Designing a nanobody against a bacterial BON domain-containing protein

The target is a BON domain-containing protein from bacteria, and the sequence used may be just one domain of it.

Target sequence: MAIITISRGTFSGGKALAECLGKKLGYPVLSREETLAEAAKAYRISEEEVSTALEDPPLFQEQAPGKRFSYLRCLTAVLLERADNGNLVYHGHAGHFLLGTISHVLRVRIIAGMEFRIRAAMEEMKKTREEVVAYIENVDRKRQKWTRFLYGVDWNDASLYDMVLNLQHISMEGACLSVAQTALLEDFRVTPASLQAQKDLLLSSRVWIALAKDERTRTAFVNIAADKGKVAIRGNVGSEKVINAIPLVAQSVEGVREVVTDVGTGSDWYW

Starting nanobody: QVQLVESGGGLVQPGRSLRLSCAASGYPIRFYGMAWYRQAPGKQRELVASISVLGGTNYADSVKGRFTISRDNGKNTVYLQMNSLKPEDTAVYYCNVLFQDYWGQGTQVTVSS

In silico complex, binder last:
């Protein structure tokens, strides 16, 4: 009874592992692509726009850089809505970052040697070795840059994960058994506290999305935390009109019982 | 227009402290990672410290434990607190928008007896 996130390198076998785990544990399985599609439908945003926005850090002076962060909150909301009492297998980029520090999350990293990845990609893409190598390196570089930009860490750092599995030599069945057994450990069990943390993260994500969608507050980039329906919002914004609108928009979100703000005007006093 | 302006450099004795500031004007920095680089005479520019959008920090091994990067998005400013300064820290220090080719003019730090 845990959420399992599989961080997968391009052509490293993560989809097959996720499908095996879903069958073995009786958990729903959700890919990055399915999560994007559900977010696009649920929040009426372009699937292409969301996908593009999550590939690279925004360029400096980009017109609406805060919009990218609203897309991350949409993904978190979809994942947590599908994680019924903690039962979910997710596979894709950045899943382990989307779920914060929830204690019933097992964070799995899948790796394989570069030659293994190249052979798998050549077979699937029907492309030359040189084309495949360029593709893999470009994707890996973008993921590293995005992770460092957002979280300040190297996504290859083993300390970010509870398990790292090299599928070059271990069978898919063996890997699936190992992850399934680990997910059943006491360390990853749903508790009343961890389930409350999941509910709080979902509520704060929904508040963030509501602020991002309302014209009165969409320029705000603030910290939002929820605790059993009490929502704390902190930061600085560009005007008093935005400050005054924030609690009104936040209060409109289902499940919000109280809003406490510590929001001031920004320090753009040079301009 | 958008400007990054470093300040707080100077001449100090070994073992002392300095606090560098990078004030951004014309554009909010809250959506971007920020960094401090330094360049000593005859050497390549090197990363000293960086701070991500969400506050994650990274430091060069040579300054870890002595320097601290921080940001105040409300003041649109990034700081570098430099403690226990050594002569090897002598350089021009530059503020940078992380992973972008956008820089301040630099501020000189000289550590000597």
């Amino acid at each position: 009874m845990a959420i399992i996130t599989i961080s997968r390198g391009t052509f490293s076998g993560g989809k097959a592992l996720a499908e095996c785990l879903g069958k073995k544990l009786g958990y729903p399985v959700l890919s990055r692509e399915e999560t994007l599609a559900e977010a696009a439908k649920a929040y009426r945003i372009s699937e292409e726009e969301v996908s593009t926005a999550l590939e690279d850090p925004p360029l400096f002076q980009e017109q609406a850089p805060g919009k990218r962060f609203s897309y991350l909150r949409c993904l978190t909301a979809v994942l947590l809505e599908r994680a019924d009492n903690g039962n979910l297998v997710y596979h894709g980029h950045a899943g382990h970052f989307l779920l914060g520090t929830i204690s019933h999350v097992l964070r799995v990293r899948i790796i394989a040697g570069m030659e293994f990845r190249i052979r798998a990609a050549m077979e699937e893409m029907k492309k030359t070795r040189e084309e495949v190598v360029a593709y893999i390196e470009n994707v890996d570089r973008k993921r590293q840059k995005w992770t460092r930009f957002l979280y300040g860490v190297d996504w290859n750092d083993a300390s970010l994960y509870d398990m790292v599995l090299n599928l070059q030599h271990i069978s898919m069945e063996g890997a699936c058994l190992s992850v399934a057994q680990t997910a059943l450990l006491e360390d990853f069990r749903v508790t009343p506290a961890s389930l409350q943390a999941q509910k709080d993260l979902l509520l704060s994500s929904r508040v963030w999305i509501a602020l991002a969608k309302d014209e009165r507050t969409r320029t705000a980039f603030v910290n939002i935390a929820a605790d059993k329906g009490k929502v704390a919002i902190r930061g600085n914004v560009g005007s008093e009109k935005v400050i005054n609108a924030i609690p009104l928009v936040a209060q409109s979100v289902e499940g919000v019982r109280e809003v406490v703000t510590d929001v001031g005007t920004g320090s753009d006093w040079y301009w | 227009q958008v400007q990054l302006v470093e300040s707080g450099g100077g001449l100090v004795q070994p073992g002392r402290s300095l606090r560098l500031s990078c004030a951004a004007s014309g554009y909010p920095i809250r959506f971007y990672g920020m960094a401090w680089y330094r360049q000593a005479p005859g050497k390549q520019r090197e990363l000293v410290a960086s701070i991500s959008v969400l506050g994650g920090t990274n430091y060069a091994d040579s300054v870890k434990g002595r320097f601290t990067i921080s940001r105040d998005n409300g003041k649109n400013t990034v700081y570098l607190q430099m403690n226990s300064l050594k002569p090897e820290d002598t350089a021009v220090y530059y503020c940078n928008v992380l992973f972008q080719d956008y820089w301040g003019q630099g501020t000189q730090v000289t550590v000597s007896s």

The site on the target includes a loop from P57 to E62, helical residues P65, G66 and F69, a helical stretch from K145 to Y151, and F221 in another loop. It offers aromatic rings, exposed backbone and the positive charges of K145 and R148.

Both chains are numbered sequentially, so nanobody positions follow no antibody numbering scheme. All structures and outcomes here are computed predictions, untested by experiment. Each mutant is made from the best design so far, the incumbent, and compared with it. Mutations are always in the binder.

Problem. Q100 in CDR3 hydrogen-bonds to the backbone of target P58 and lies against L59 and F60. What does Q100->F do?

Solution. Predicted binding is reduced, and the mutant has no reliable pose. Phenylalanine cannot make a side-chain hydrogen bond, which may matter more here than added hydrophobic surface.

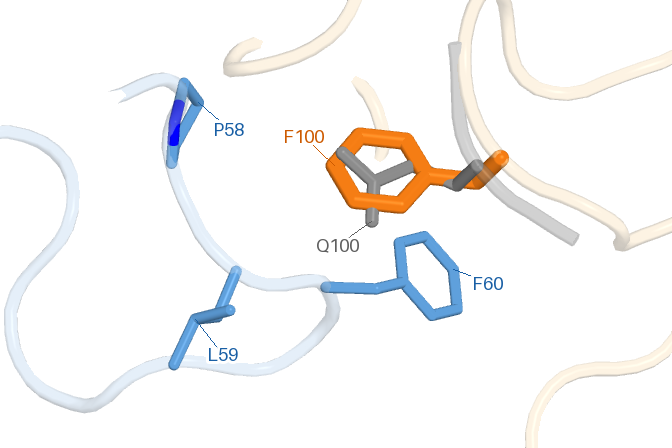
Q100->F beside target P58, L59 and F60, with the old side chain gray, the new one orange and target residues blue. Only one of the repeated predictions is pictured each time, with dashes for its possible hydrogen bonds; the text counts only contacts that most of the models share.

Problem. Y32 in CDR1 contacts target P58, L59, F60 and P65, and hydrogen-bonds to the backbone of L59 and Q61. How does Y32->I fare?

Solution. The calculation disfavors it and cannot place the binder with confidence. Isoleucine lacks both the broad ring and the hydroxyl that probably anchor this loop of the target.

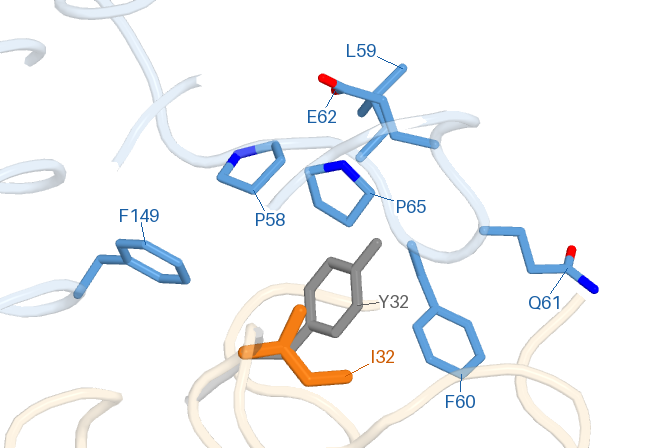
Y32->I, laid onto the earlier pose, near target P58, L59, F60 and P65.

Problem. In CDR2, V53 touches target F69, F149 and F221, while L54 touches L150 and Y151. Their backbones hydrogen-bond to those of F149 and L150, respectively. What follows from V53->Y with L54->W?

Solution. The pair is expected to hurt, and the pose becomes uncertain. Two large rings may crowd the backbone pairing, though neither can be blamed individually.

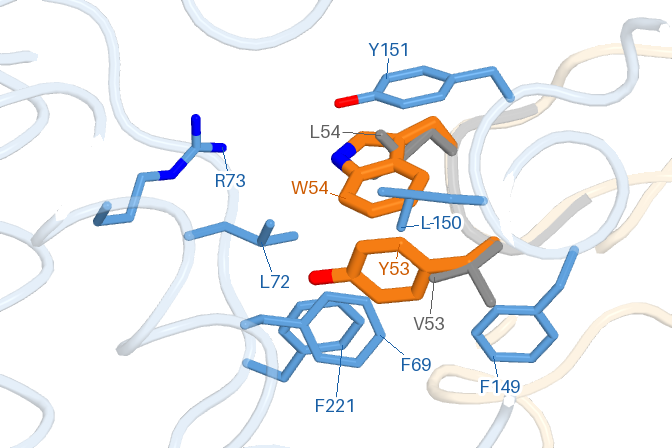
V53->Y and L54->W, laid onto the earlier pose, near target F69, F149, L150 and Y151.

Problem. P28 in CDR1 makes no consistent contact with the target. Does P28->S matter?

Solution. The modelled interaction gets weaker, with no dependable pose. Contacts do not explain this, but proline may hold CDR1 in a useful shape.

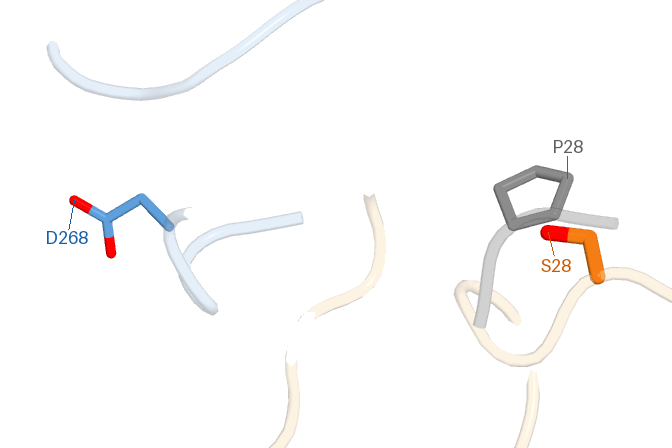
P28->S near target D268.

Problem. I29 in CDR1 has no stable target contact, while F99 in CDR3 rests on target K145, R148 and F149. What about I29->L with F99->L?

Solution. This mutant is computed to be unfavorable, and its placement is unresolved. Losing the ring at 99 is a plausible cause, but I29->L could also disturb CDR1.

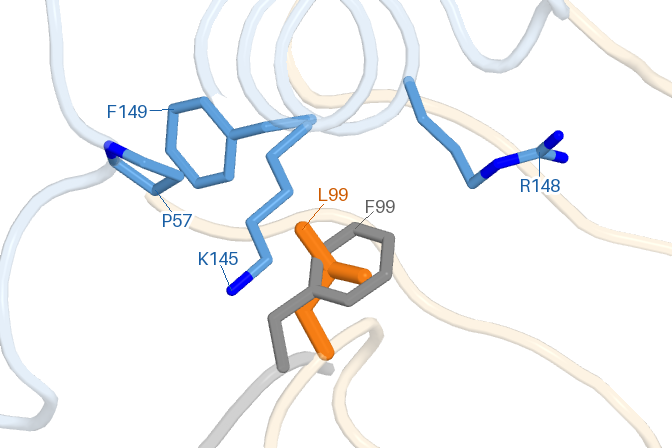
F99->L beside target K145, R148 and F149.

Problem. V53 sits among target F69, F149 and F221. What happens with V53->F alone?

Solution. Predicted binding drops, and no convincing pose emerges. As with tyrosine earlier, a ring may be too bulky for the space valine occupies.

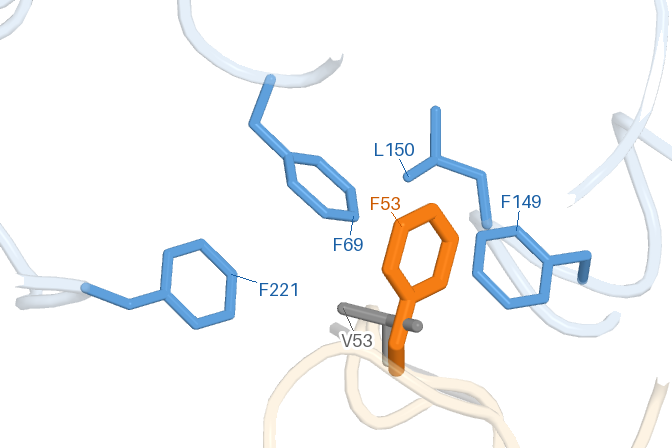
V53->F, laid onto the earlier pose, among target F69, F149 and F221.

Problem. In CDR3, F99 contacts target K145, R148 and F149, and Y102 contacts F60. How does F99->S with Y102->F compare?

Solution. It is disfavored by the calculation, again without a trustworthy pose. One mutation removes a ring and the other a hydroxyl, and their effects cannot be separated. The starting design remains the incumbent.

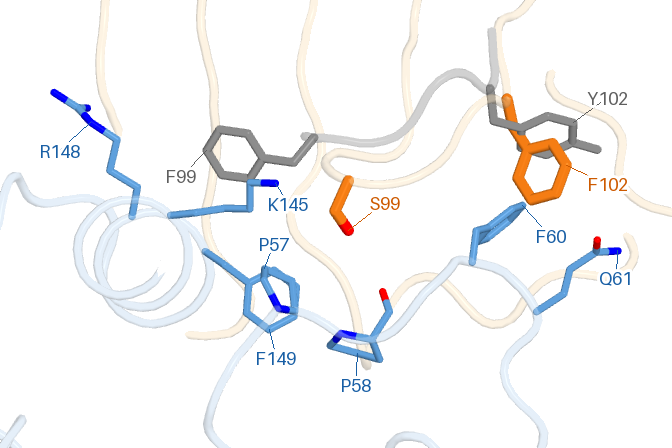
F99->S and Y102->F, laid onto the earlier pose, near target F60, K145, R148 and F149.

Problem. Y27 in CDR1 lies against target F60 and Q61 and hydrogen-bonds to the backbone of E62. What does Y27->Q do?

Solution. Predicted binding is improved, and this mutant becomes the incumbent. Q27 still touches F60 and hydrogen-bonds to the backbone of both F60 and E62, suggesting that a flexible amide suits this exposed backbone. Elsewhere, binder R30 gains a hydrogen bond to the target F221 backbone, while binder Y32 loses its bond to Q61.

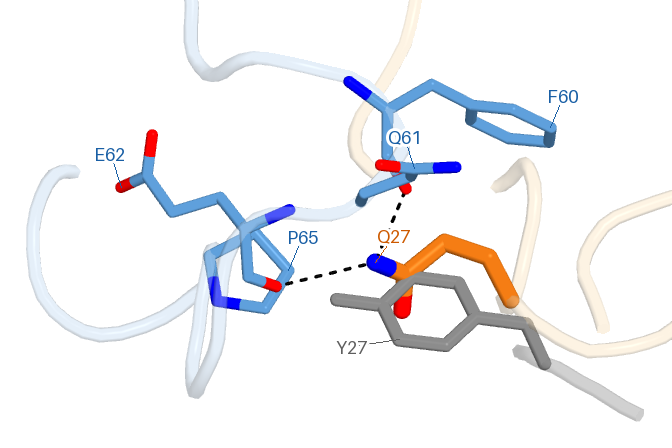
Y27->Q beside target F60, Q61 and E62.

Problem. R30 in CDR1 now contacts target F221 and W271 and hydrogen-bonds to the F221 backbone. L54 touches target L150 and Y151. What comes of R30->Q with L54->F?

Solution. The modelled interaction gets stronger, so both mutations carry forward. Q30 retains only the packing against F221. F54 keeps leucine's contacts, including the backbone bond to L150, and also reaches F69 and F221. That extra aromatic packing may explain the gain, although this mutant isolates neither mutation.

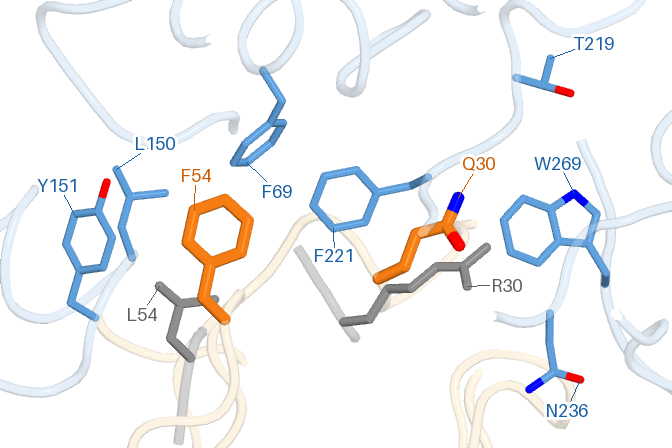
R30->Q and L54->F near target F69, L150, Y151 and F221.

Problem. S52 in CDR2 hydrogen-bonds to the backbone of target L150 and touches L150 and Y151. What is the effect of S52->A?

Solution. The calculation favors it, and A52 joins the incumbent. Alanine keeps both packing contacts without the hydrogen bond, so a small nonpolar group may suit this spot better than a hydroxyl. Binder L98 gains contact with target F149, while binder V2 and V53 lose touch with Q61 and F221, respectively.

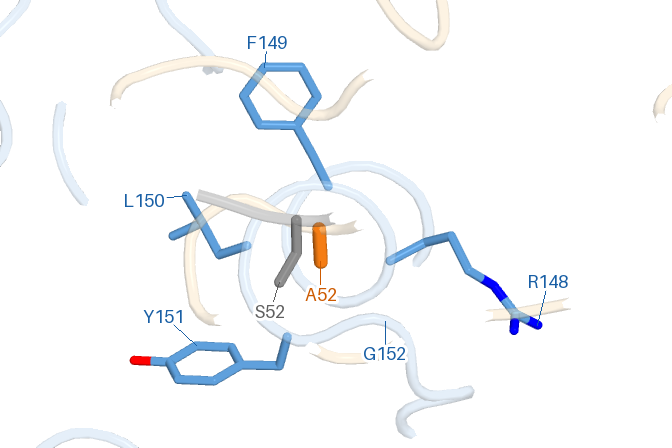
S52->A beside target F149, L150 and Y151.

Problem. N58 in CDR2 hydrogen-bonds to target R148 and the backbone of G152. How does N58->D fare?

Solution. It is expected to hurt. D58 forms a salt bridge with R148 but loses the bond to G152. Asparagine can both donate and accept hydrogen bonds, which probably serves these two partners better than a negative charge.

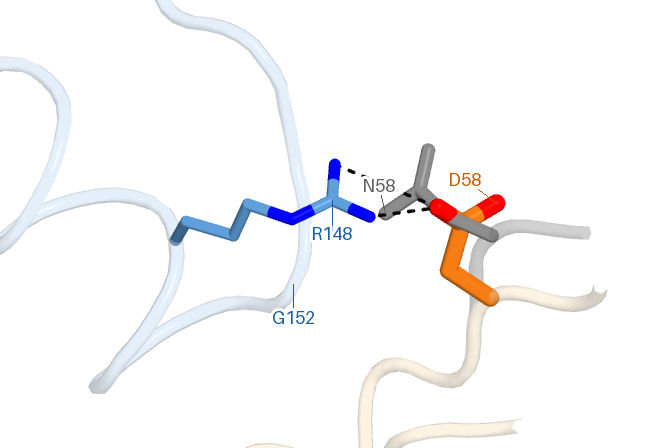
N58->D beside target R148 and G152.

Problem. Y102 now lies against target F60 and Q61 and hydrogen-bonds to Q61. What does Y102->N do?

Solution. Predicted binding is reduced. N102 only grazes Q61, apparently too short to replace the ring. Binder Y32 gains a bond to the target F60 backbone and binder V97 reaches F149, but these evidently do not compensate.

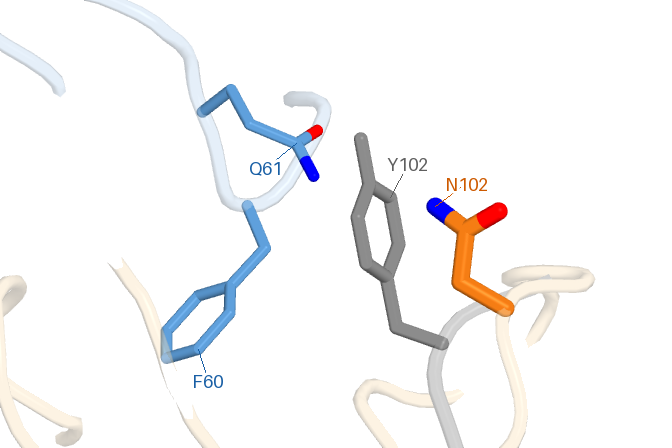
Y102->N beside target F60 and Q61.

Problem. F99 still rests on target K145, R148 and F149. What happens with F99->I alone?

Solution. The modelled interaction gets much weaker. I99 touches K145 and F149 but misses R148, which also loses its hydrogen bond to binder N58. Binder V2 regains contact with Q61. A flat ring probably supports the arginine in a way that a branched side chain cannot.

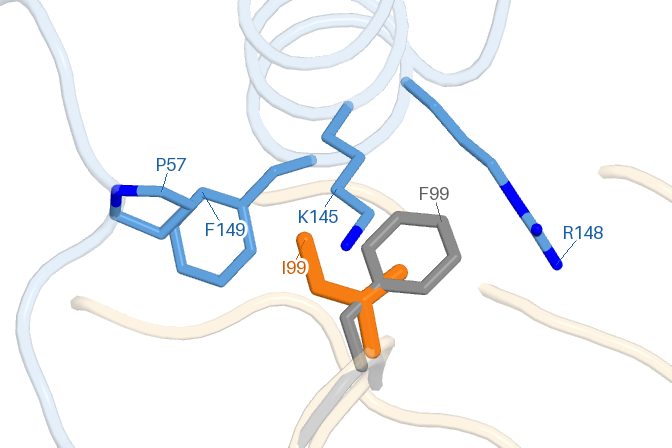
F99->I beside target K145, R148 and F149.

Problem. L98 in CDR3 has one target partner, F149. What is the effect of L98->T?

Solution. It is computed to be strongly unfavorable. T98 scarcely reaches F149, though binder V2 again picks up Q61. The shorter, more polar threonine likely leaves a hydrophobic gap, so even a residue with one partner can matter greatly.

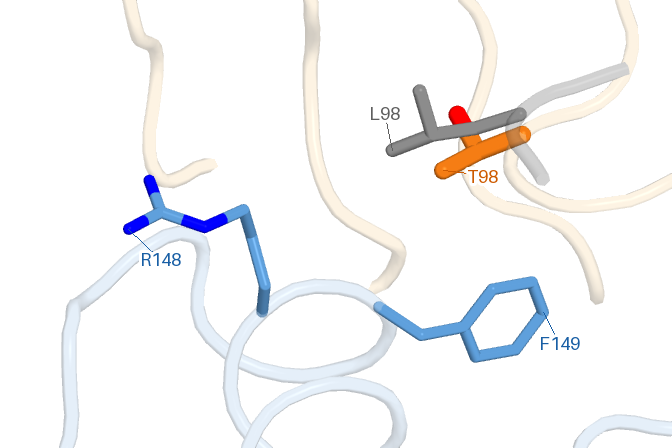
L98->T beside target R148 and F149.

Problem. A52 touches target L150 and Y151, and F99 touches K145, R148 and F149. How does A52->W with F99->W compare?

Solution. Predicted binding is greatly reduced. W99 keeps the same partners, W52 contacts R148, F149, Y151 and G152, and binder Q100 gains packing on F60. However, binder V53 loses its backbone bond to F149, and N58 loses its bonds to R148 and G152. W52 may wedge CDR2 away from the target, but W99 could share the blame.

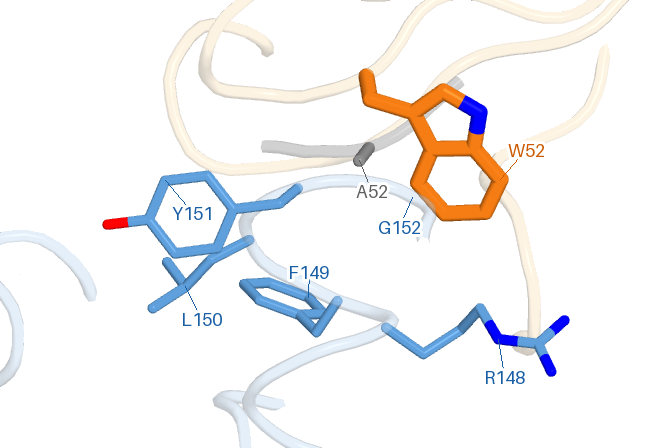
A52->W beside target R148, F149, Y151 and G152.

Problem. F54 now contacts target F69, L150 and Y151, with a backbone bond to L150. What does F54->V do?

Solution. The calculation disfavors it. V54 keeps the backbone bond but packs only against Y151, and binder Y102 loses its hydrogen bond to Q61. Valine seems too small to span this patch, consistent with a useful role for phenylalanine.

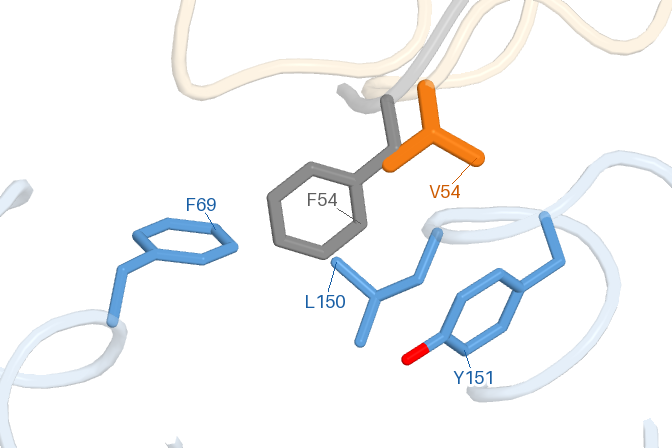
F54->V beside target F69, L150 and Y151.

The best design overall carries Y27->Q, R30->Q, S52->A and L54->F. Its predicted binding is much improved over the start, and its modelled interface is moderately confident.

Final nanobody: QVQLVESGGGLVQPGRSLRLSCAASGQPIQFYGMAWYRQAPGKQRELVASIAVFGGTNYADSVKGRFTISRDNGKNTVYLQMNSLKPEDTAVYYCNVLFQDYWGQGTQVTVSS

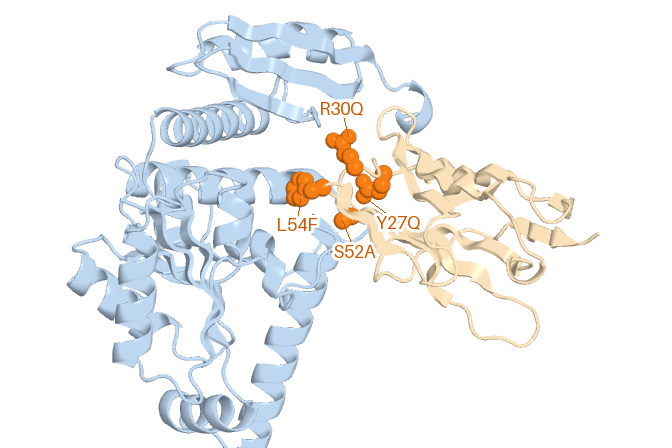
The whole final complex, with the target pale blue, the binder pale orange and side chains that differ from the start as orange spheres.

Along the target's P58 to E62 loop, the predictions favor hydrogen-bonding amides at binder positions 27 and 100 and tyrosines at 32 and 102. Around target R148 and F149, they favor leucine at binder 98, phenylalanine at 99 and asparagine at 58. Against target F69 and F149 to Y151, they favor alanine at binder 52, valine at 53 and phenylalanine at 54, with the backbone pairing intact. Proline at binder 28 is also preferred to serine. Binder F31 contacts target P65, G66, F69 and F221 but is never varied, and Q30 is never tested alone.

The predictions argue against rings at binder 53 and 100, a negative charge at 58, smaller side chains at 32, 54, 98, 99 or 102, and tryptophans at 52 and 99 together. Overall, they favor close hydrophobic packing that leaves room for hydrogen bonds to the target's backbone.